# Shaping a nanobody to the surface of a carrier domain

The target, a carrier domain-containing protein from Pseudonocardiaceae, had this sequence: MPRTDEIKEWVVRNFAPDVTAAELPDDYDLLASGLITSLSLVRLVTGLAAEFDVDIDAADLRPDYFRSVSTIAEFLGATPQPQA

The starting nanobody (VHH) had this sequence: DVQLVESGGGLVHPGGSLRLSCAASGRTFSQHNMGWFRQAPGKDREFVAAIDWSGDETYYADSVQGRFTISRDNDKNSVYLQMNSLKPEDTAVYYCAAIDFYYYYGEEYFQIYWGRGTQVTVSS

Predicted structure:
Amino acid sequence: MPRTDEIKEWVVRNFAPDVTAAELPDDYDLLASGLITSLSLVRLVTGLAAEFDVDIDAADLRPDYFRSVSTIAEFLGATPQPQA
Amino acid sequence: DVQLVESGGGLVHPGGSLRLSCAASGRTFSQHNMGWFRQAPGKDREFVAAIDWSGDETYYADSVQGRFTISRDNDKNSVYLQMNSLKPEDTAVYYCAAIDFYYYYGEEYFQIYWGRGTQVTVSS
Repeated sequence: MPRTDEIKEWVVRNFAPDVTAAELPDDYDLLASGLITSLSLVRLVTGLAAEFDVDIDAADLRPDYFRSVSTIAEFLGATPQPQA
Repeated sequence: DVQLVESGGGLVHPGGSLRLSCAASGRTFSQHNMGWFRQAPGKDREFVAAIDWSGDETYYADSVQGRFTISRDNDKNSVYLQMNSLKPEDTAVYYCAAIDFYYYYGEEYFQIYWGRGTQVTVSS
């Protein structure tokens, strides 16, 4: 199960490079803030699947799953790994 | 549901150009954000470019910025990727993607639709 620290570092690196992981609260709303938009959501989801090795095709996808680092961690922990 | 069909791939020498097309059918194309992704053998699928439903906003991966241009023609239900100054590292299967938002019993969901892909090979 990926740790919130790992997810936070990945999100900052890929979507907010001017911010350190320490500056991003785990419950910061990535959607309402505009850091993640409907345009970038596909990039976020496919990037998470690749980075953290989860099968997004096995899950119902809801925008709320990607609202914060905390909810992303819950989603990744609840989503099956793809078959190698 | 949405069906996506890519075309325009092929073999090209380094420095060359190709134009990829993605034709959408099924639900209303003009309400979807669209993108291009690619996957080289043995690698994860990676983001290339995205365009919003109106065509007003575009976004590119750093590796293709300035060389590739995404565009759309909502009258033809199509999205395009103009690829210039092609390099061997651009060799991949290119996939068109669409994101669809919908409600089910009052809850918002989304689905990502993928095309079957078109091969681009850049070889010296």

The site centered on a helical stretch of the target, S38 to T46, whose L39, L41, V42 and V45 offered hydrophobic surface beside the charged R43. Nearby lay a target loop carrying D60, L61 and R62, followed by P63. The nanobody reached this loop with CDR3 and met the helix with all three CDRs and its framework. Residues are numbered sequentially along each chain, without an antibody numbering scheme.

All structures and effects described here were computed, and none was confirmed by experiment. Each variant was built on the best design up to that point, the incumbent, and compared with it.

## CDR1 and the loop-facing side of CDR3

The first variant, Q31E+Y109H, had a neutral predicted effect, and the starting design remained the incumbent. Position 31 in CDR1 made no steady target contact as either residue. In CDR3, Y109 had rested against the target's D60 and R62; histidine kept the R62 contact and formed a hydrogen bond to D60. That new bond brought the pair no net gain.

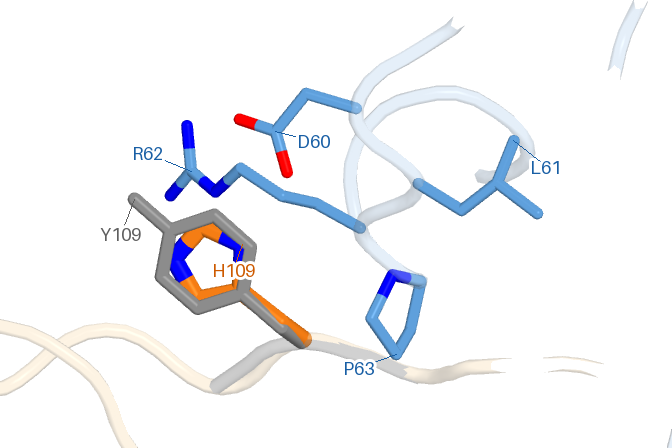
Y109H beside target D60, L61, R62 and P63, with the old side chain in gray, the new one in orange and target residues in blue, as in every close-up. Each close-up shows one of several predicted models, with close polar atoms joined by dashes; the text goes by what most predictions agree on, which may be fewer bonds.

H32Y, also in CDR1, left the prediction essentially unchanged and was not kept. Neither histidine nor tyrosine held a steady contact with the target, although the binder's I99 lost its contact with target L41.

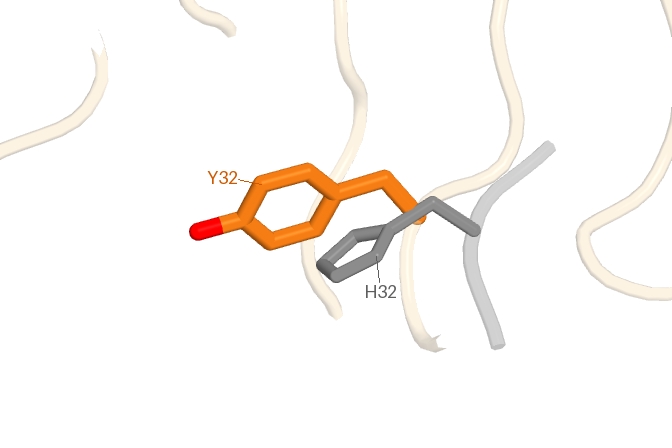
H32Y, with no target residue near enough to draw.

## CDR3 between the helix and the loop

For F110M+I112F, the predicted effect was positive, and this variant became the incumbent. M110 gave up the phenylalanine's contacts with target R62 and F66 but stayed against L41, V45, L61 and P63, preserving a backbone-to-backbone hydrogen bond with L61. F112 kept the isoleucine's contacts with target V42 and V45 and extended to T46, I56 and L61.

A flexible methionine beside a broad aromatic ring may have filled this hydrophobic surface better, though neither change was tested alone. The surrounding interface also shifted. Binder F47 and Y59 gained target V42 and S40, respectively, while N33 and F101 lost S38 and I99 lost L41.

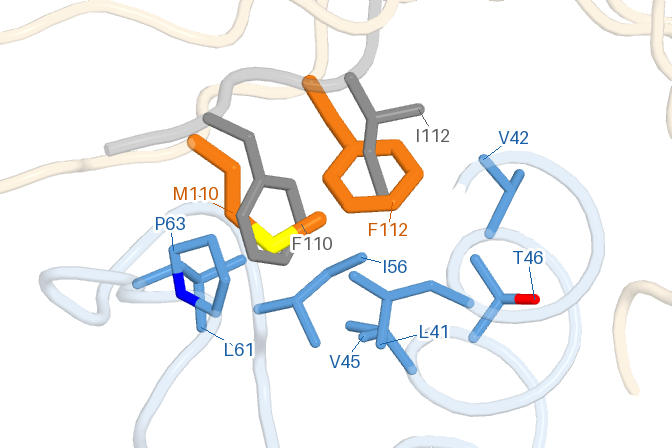
F110M and I112F among target L41, V42, V45, T46, I56, L61 and P63.

I51V+M110H had a strongly negative predicted effect and was discarded. No reliable binding pose emerged, so new contacts could not be assigned. I51 in CDR2 had only grazed target L39, whereas M110 had sat among hydrophobic side chains. Placing a polar histidine there was the likelier cause, although the pair left this unproven.

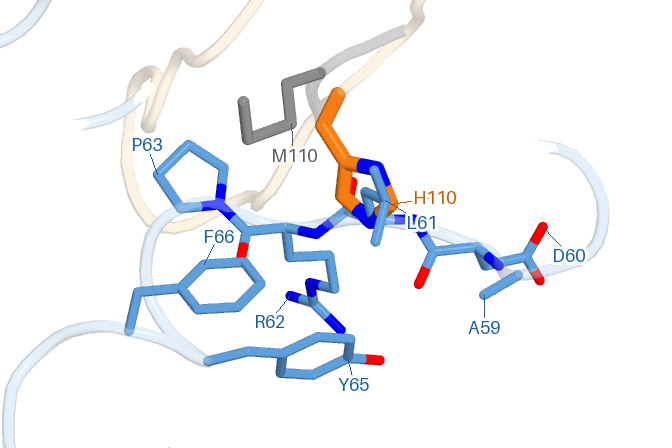
M110H laid onto the earlier design's pose, near target D60, L61, R62, P63 and F66.

## CDR1 and the charged loop

Q31N was neutral in the prediction, so the incumbent stood. Shortening the amide side chain changed little at a position that had no steady target contact before or after.

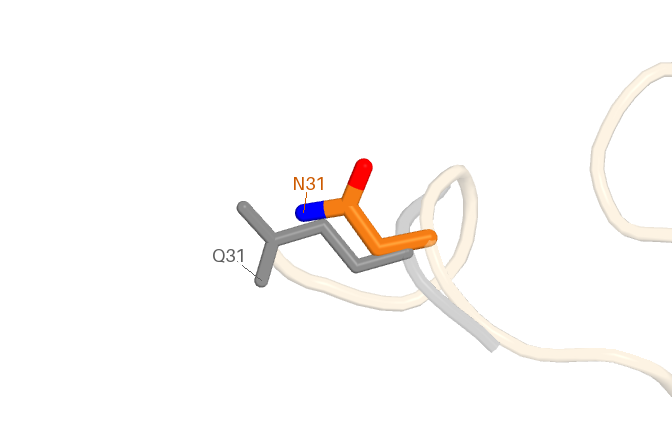
Q31N, with no target residue within drawing range.

The predicted effect of E107W+Y109L was negative, and the pair was dropped. Both new CDR3 side chains lay against target R62, as the old ones had, but the salt bridge from E107 to R62 disappeared. Tryptophan and leucine offered no charge in its place, a plausible cost beside a loop bearing both an acid and a base.

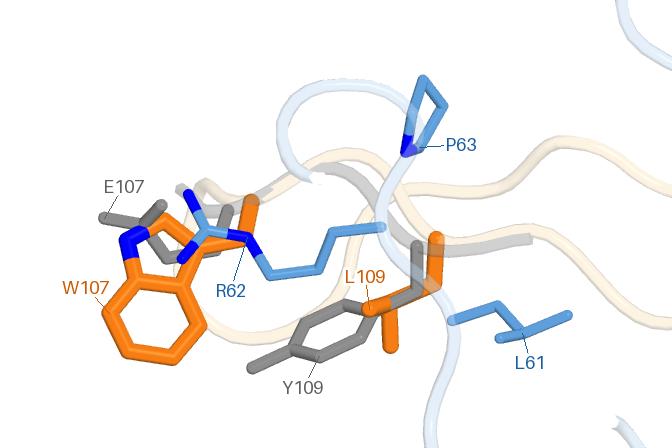
E107W and Y109L next to target L61, R62 and P63.

E107I+Y109K produced a positive predicted effect and became the new incumbent. I107 also gave up the salt bridge while staying against target R62, so that bridge was not indispensable. K109 formed a different one, with target D60, and lay along R62 despite their like charges. The attraction to D60 may have outweighed that repulsion, but the gain belonged to the two changes together.

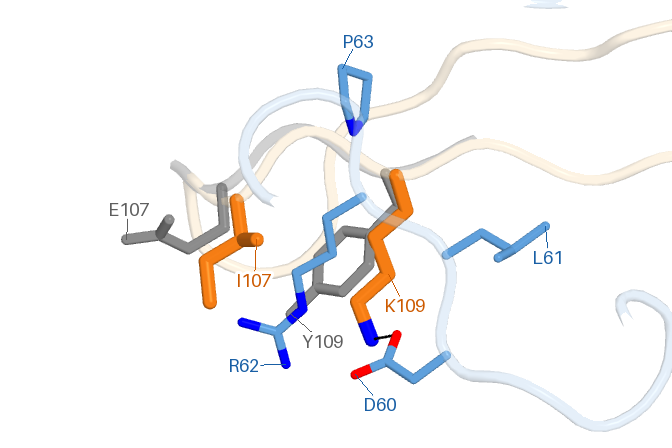
E107I and Y109K facing target D60, L61, R62 and P63.

## Around the target helix and P63

D52I+E57D made no appreciable predicted difference and was set aside. Both CDR2 positions went from brushing target L39 to resting against it. Isoleucine was a chemically reasonable partner for leucine, yet the closer contact did not improve the design.

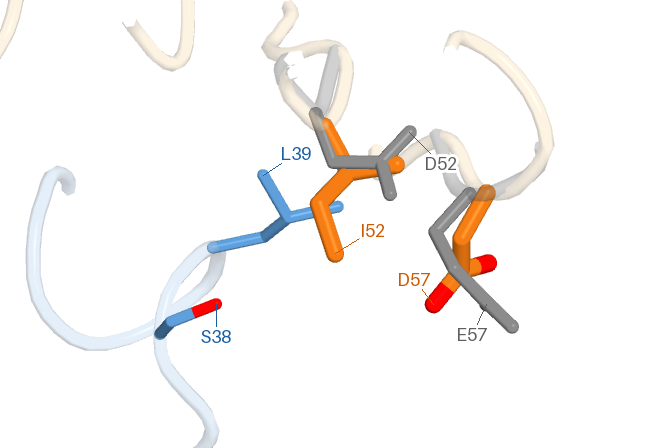
D52I and E57D near target S38 and L39.

With E57S+I99T, the predicted effect was negative, and the incumbent was retained. Binder position 57 still only skimmed target L39. In CDR3, T99 still met target V42, but with a smaller, more polar side chain that probably suited valine less well. Other contacts vanished too: binder F47 with V42, K109 with R62, and the hydrogen bond from framework W114 to the target's D57.

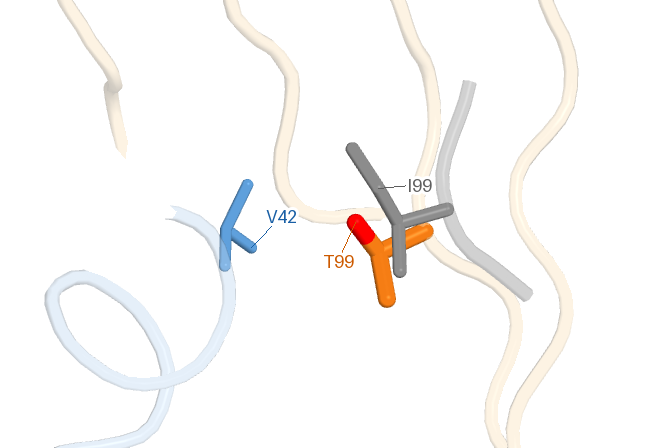
I99T beside target V42.

Y59N+E108V likewise had a negative predicted effect and was not adopted. Y59 in CDR2 had lain across target L39, S40 and R43, with a hydrogen bond to R43. Asparagine preserved that bond and the L39 contact but lost the packing against S40 and R43. Valine at 108 met target P63, as glutamate had. The missing ring offered one explanation, though either change could have contributed.

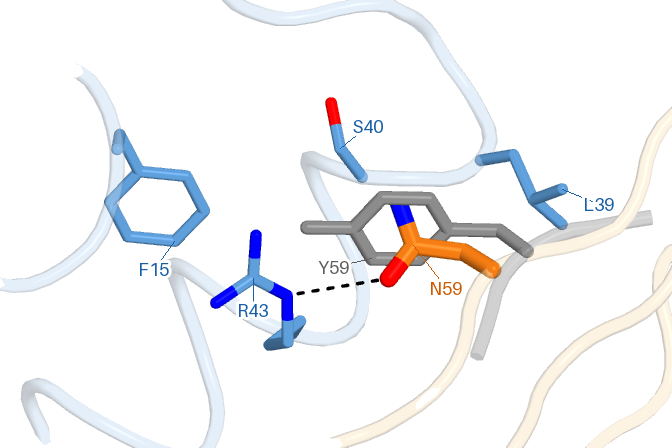
Y59N near target F15, L39, S40 and R43.

## Along CDR3

The predicted effect of Y105S was negligible, and tyrosine stayed. Neither residue made steady contact with the target, which probably explained why so large a side chain could be trimmed without penalty.

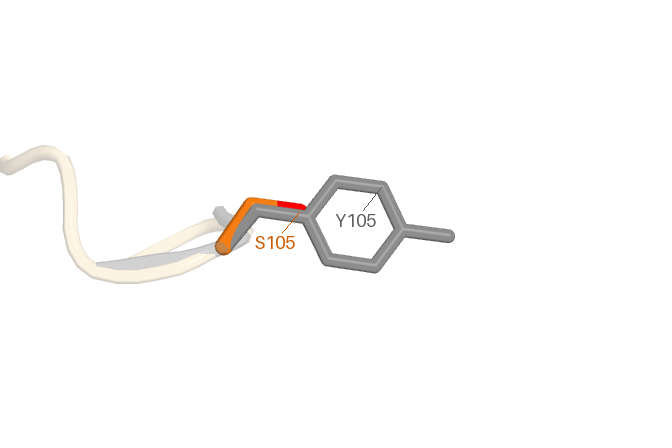
Y105S, with no target residue close enough to appear.

E108L had a strongly negative predicted effect and was rejected. Glutamate had rested on target P63, but with leucine the complex had no dependable pose. The contacts did not explain this, since leucine would seem a natural partner for proline and the earlier valine variant had kept a pose. An influence on the shape of CDR3 was one possibility.

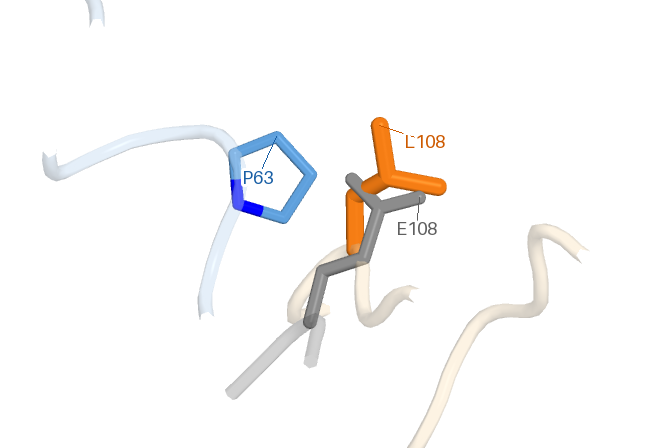
E108L beside target P63.

For I99L+F112T, too, the predicted effect was sharply negative, with no trustworthy pose, and the incumbent held. I99 had touched target V42, while F112 had spanned V42, V45, T46, I56 and L61. Small, polar threonine could hardly cover the same surface, making it the stronger suspect, although the altered branching at 99 could also have mattered.

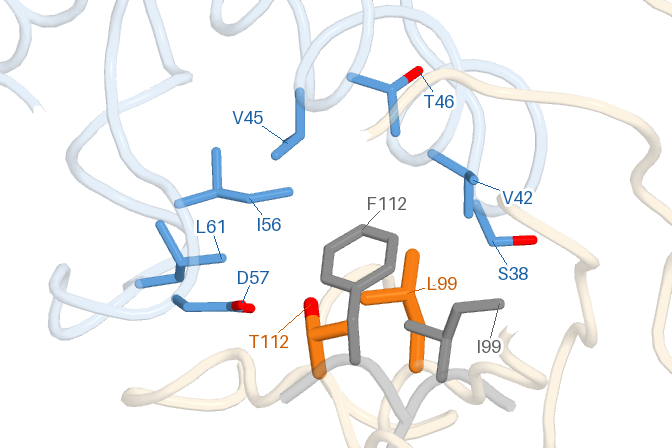
I99L and F112T near target V42, V45, T46, I56 and L61.

## CDR2 at the helix and CDR3 at the loop

Y59H, made alone, gave a negative predicted effect and was not retained. Histidine kept target L39 but lost S40 and R43, including the hydrogen bond, and binder F47 lost V42. The smaller ring apparently could not reproduce the reach of tyrosine.

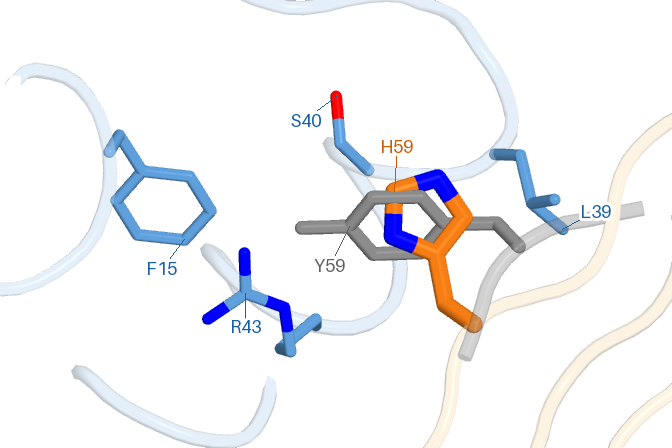
Y59H against target F15, L39, S40 and R43.

Next door, T58S was predicted to be neutral and was not carried forward. Both residues had only glancing contact with target L39, so the lost methyl group seemed to matter little.

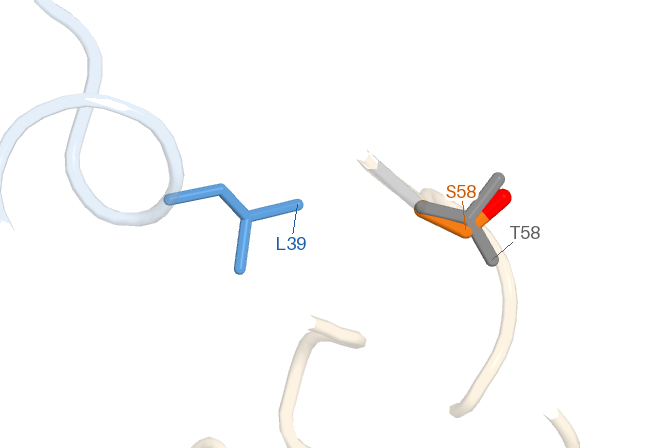
T58S near target L39.

The predicted effect of I107D+E108Y was strongly negative, and the pair was abandoned. The old residues had lain against target R62 and P63, respectively; the variant could not be placed with confidence. Aspartate might have been expected to pair with R62, but any such attraction was insufficient. Since E108L alone had also unsettled the pose, replacing glutamate was a plausible cause here.

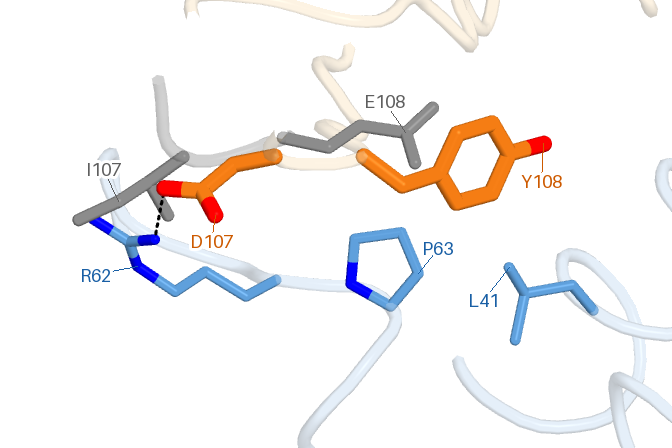
I107D and E108Y near target L41, R62 and P63.

Y59R was negative in its predicted effect, leaving the incumbent in place. Arginine kept only L39 of the tyrosine's target partners, and its charge may have been unwelcome near R43. Binder N33 and F101 regained contact with target S38, but F47 lost V42, A50 lost L39 and K109 lost R62.

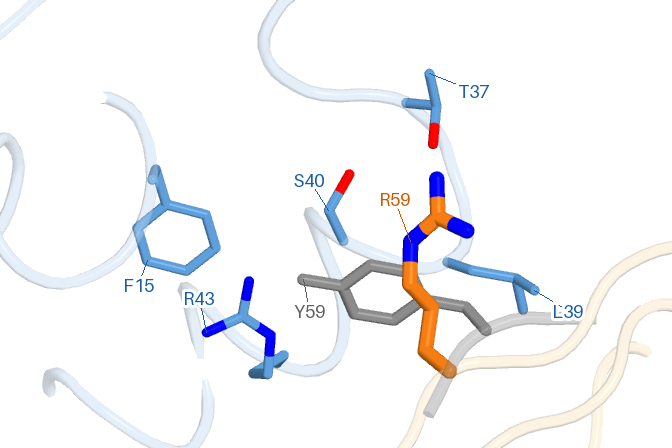
Y59R among target F15, T37, L39, S40 and R43.

## CDR1 and CDR2

H32Y, now made on an incumbent with a remodeled CDR3, had a positive predicted effect and was adopted. Position 32 still made no steady target contact, so the contacts did not account for the gain. Tyrosine may have supported the binder's own loops. Because the same change had been neutral on the starting design, any benefit appeared to depend on the surrounding sequence.

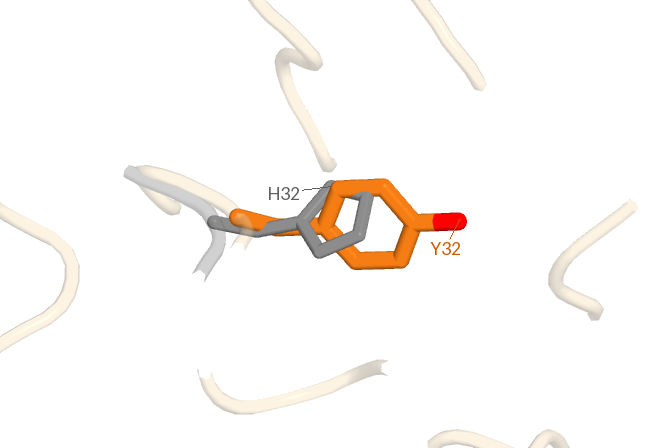
H32Y in CDR1, with no target residue near enough to show.

Y59S had a negative predicted effect and was not kept. Serine retained target L39 but, despite its hydroxyl, lost the R43 hydrogen bond along with the packing on S40 and R43, presumably because it was too short. Binder F101 gained target S38, while N33 lost L39, F47 lost V42 and K109 lost R62.

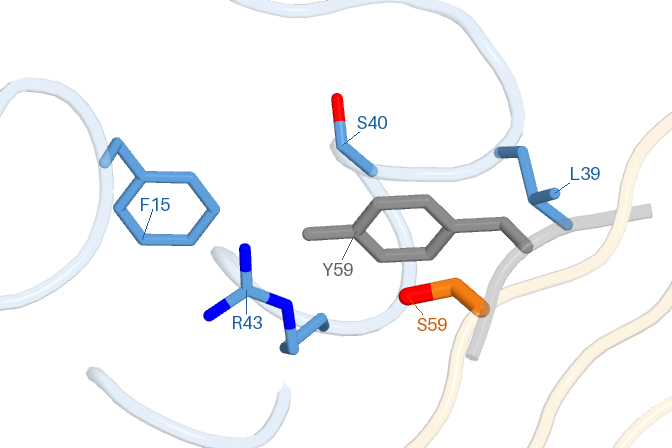
Y59S near target F15, L39, S40 and R43.

## The whole interface

The best design carried H32Y+E107I+Y109K+F110M+I112F. Its interface was predicted with confidence and judged far better than that of the start.

Its sequence was: DVQLVESGGGLVHPGGSLRLSCAASGRTFSQYNMGWFRQAPGKDREFVAAIDWSGDETYYADSVQGRFTISRDNDKNSVYLQMNSLKPEDTAVYYCAAIDFYYYYGIEKMQFYWGRGTQVTVSS

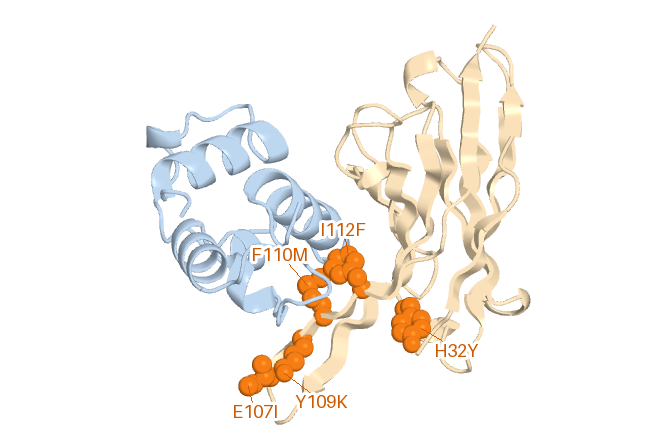
The final complex, with the target in pale blue, the binder in pale orange and side chains that differ from the start as orange spheres.

The predictions favored broad hydrophobic coverage of target L41, V42, V45, I56 and L61. Binder M110 and F112 supplied much of it, with the backbone of 110 hydrogen-bonded to L61, I99 against V42, and framework F37 and F47 along the helix. Variants that put polar residues at 99, 110 or 112 fared worse, though each carried a second change.

At the charged loop, the favored combination was isoleucine at 107 against target R62 and lysine at 109 paired with D60, with glutamate preserved at 108 beside P63. At 59, the predictions preferred tyrosine, which both lay across the helix and hydrogen-bonded to R43; histidine, arginine and serine were all poorer substitutes.

Binder positions 31, 52, 57, 58 and 105 offered no predicted gain from the changes tried, while tyrosine at 32 was favored only alongside the revised CDR3. Above all, the predictions argued against replacing Y59 or E108 and against making the hydrophobic center of CDR3 more polar.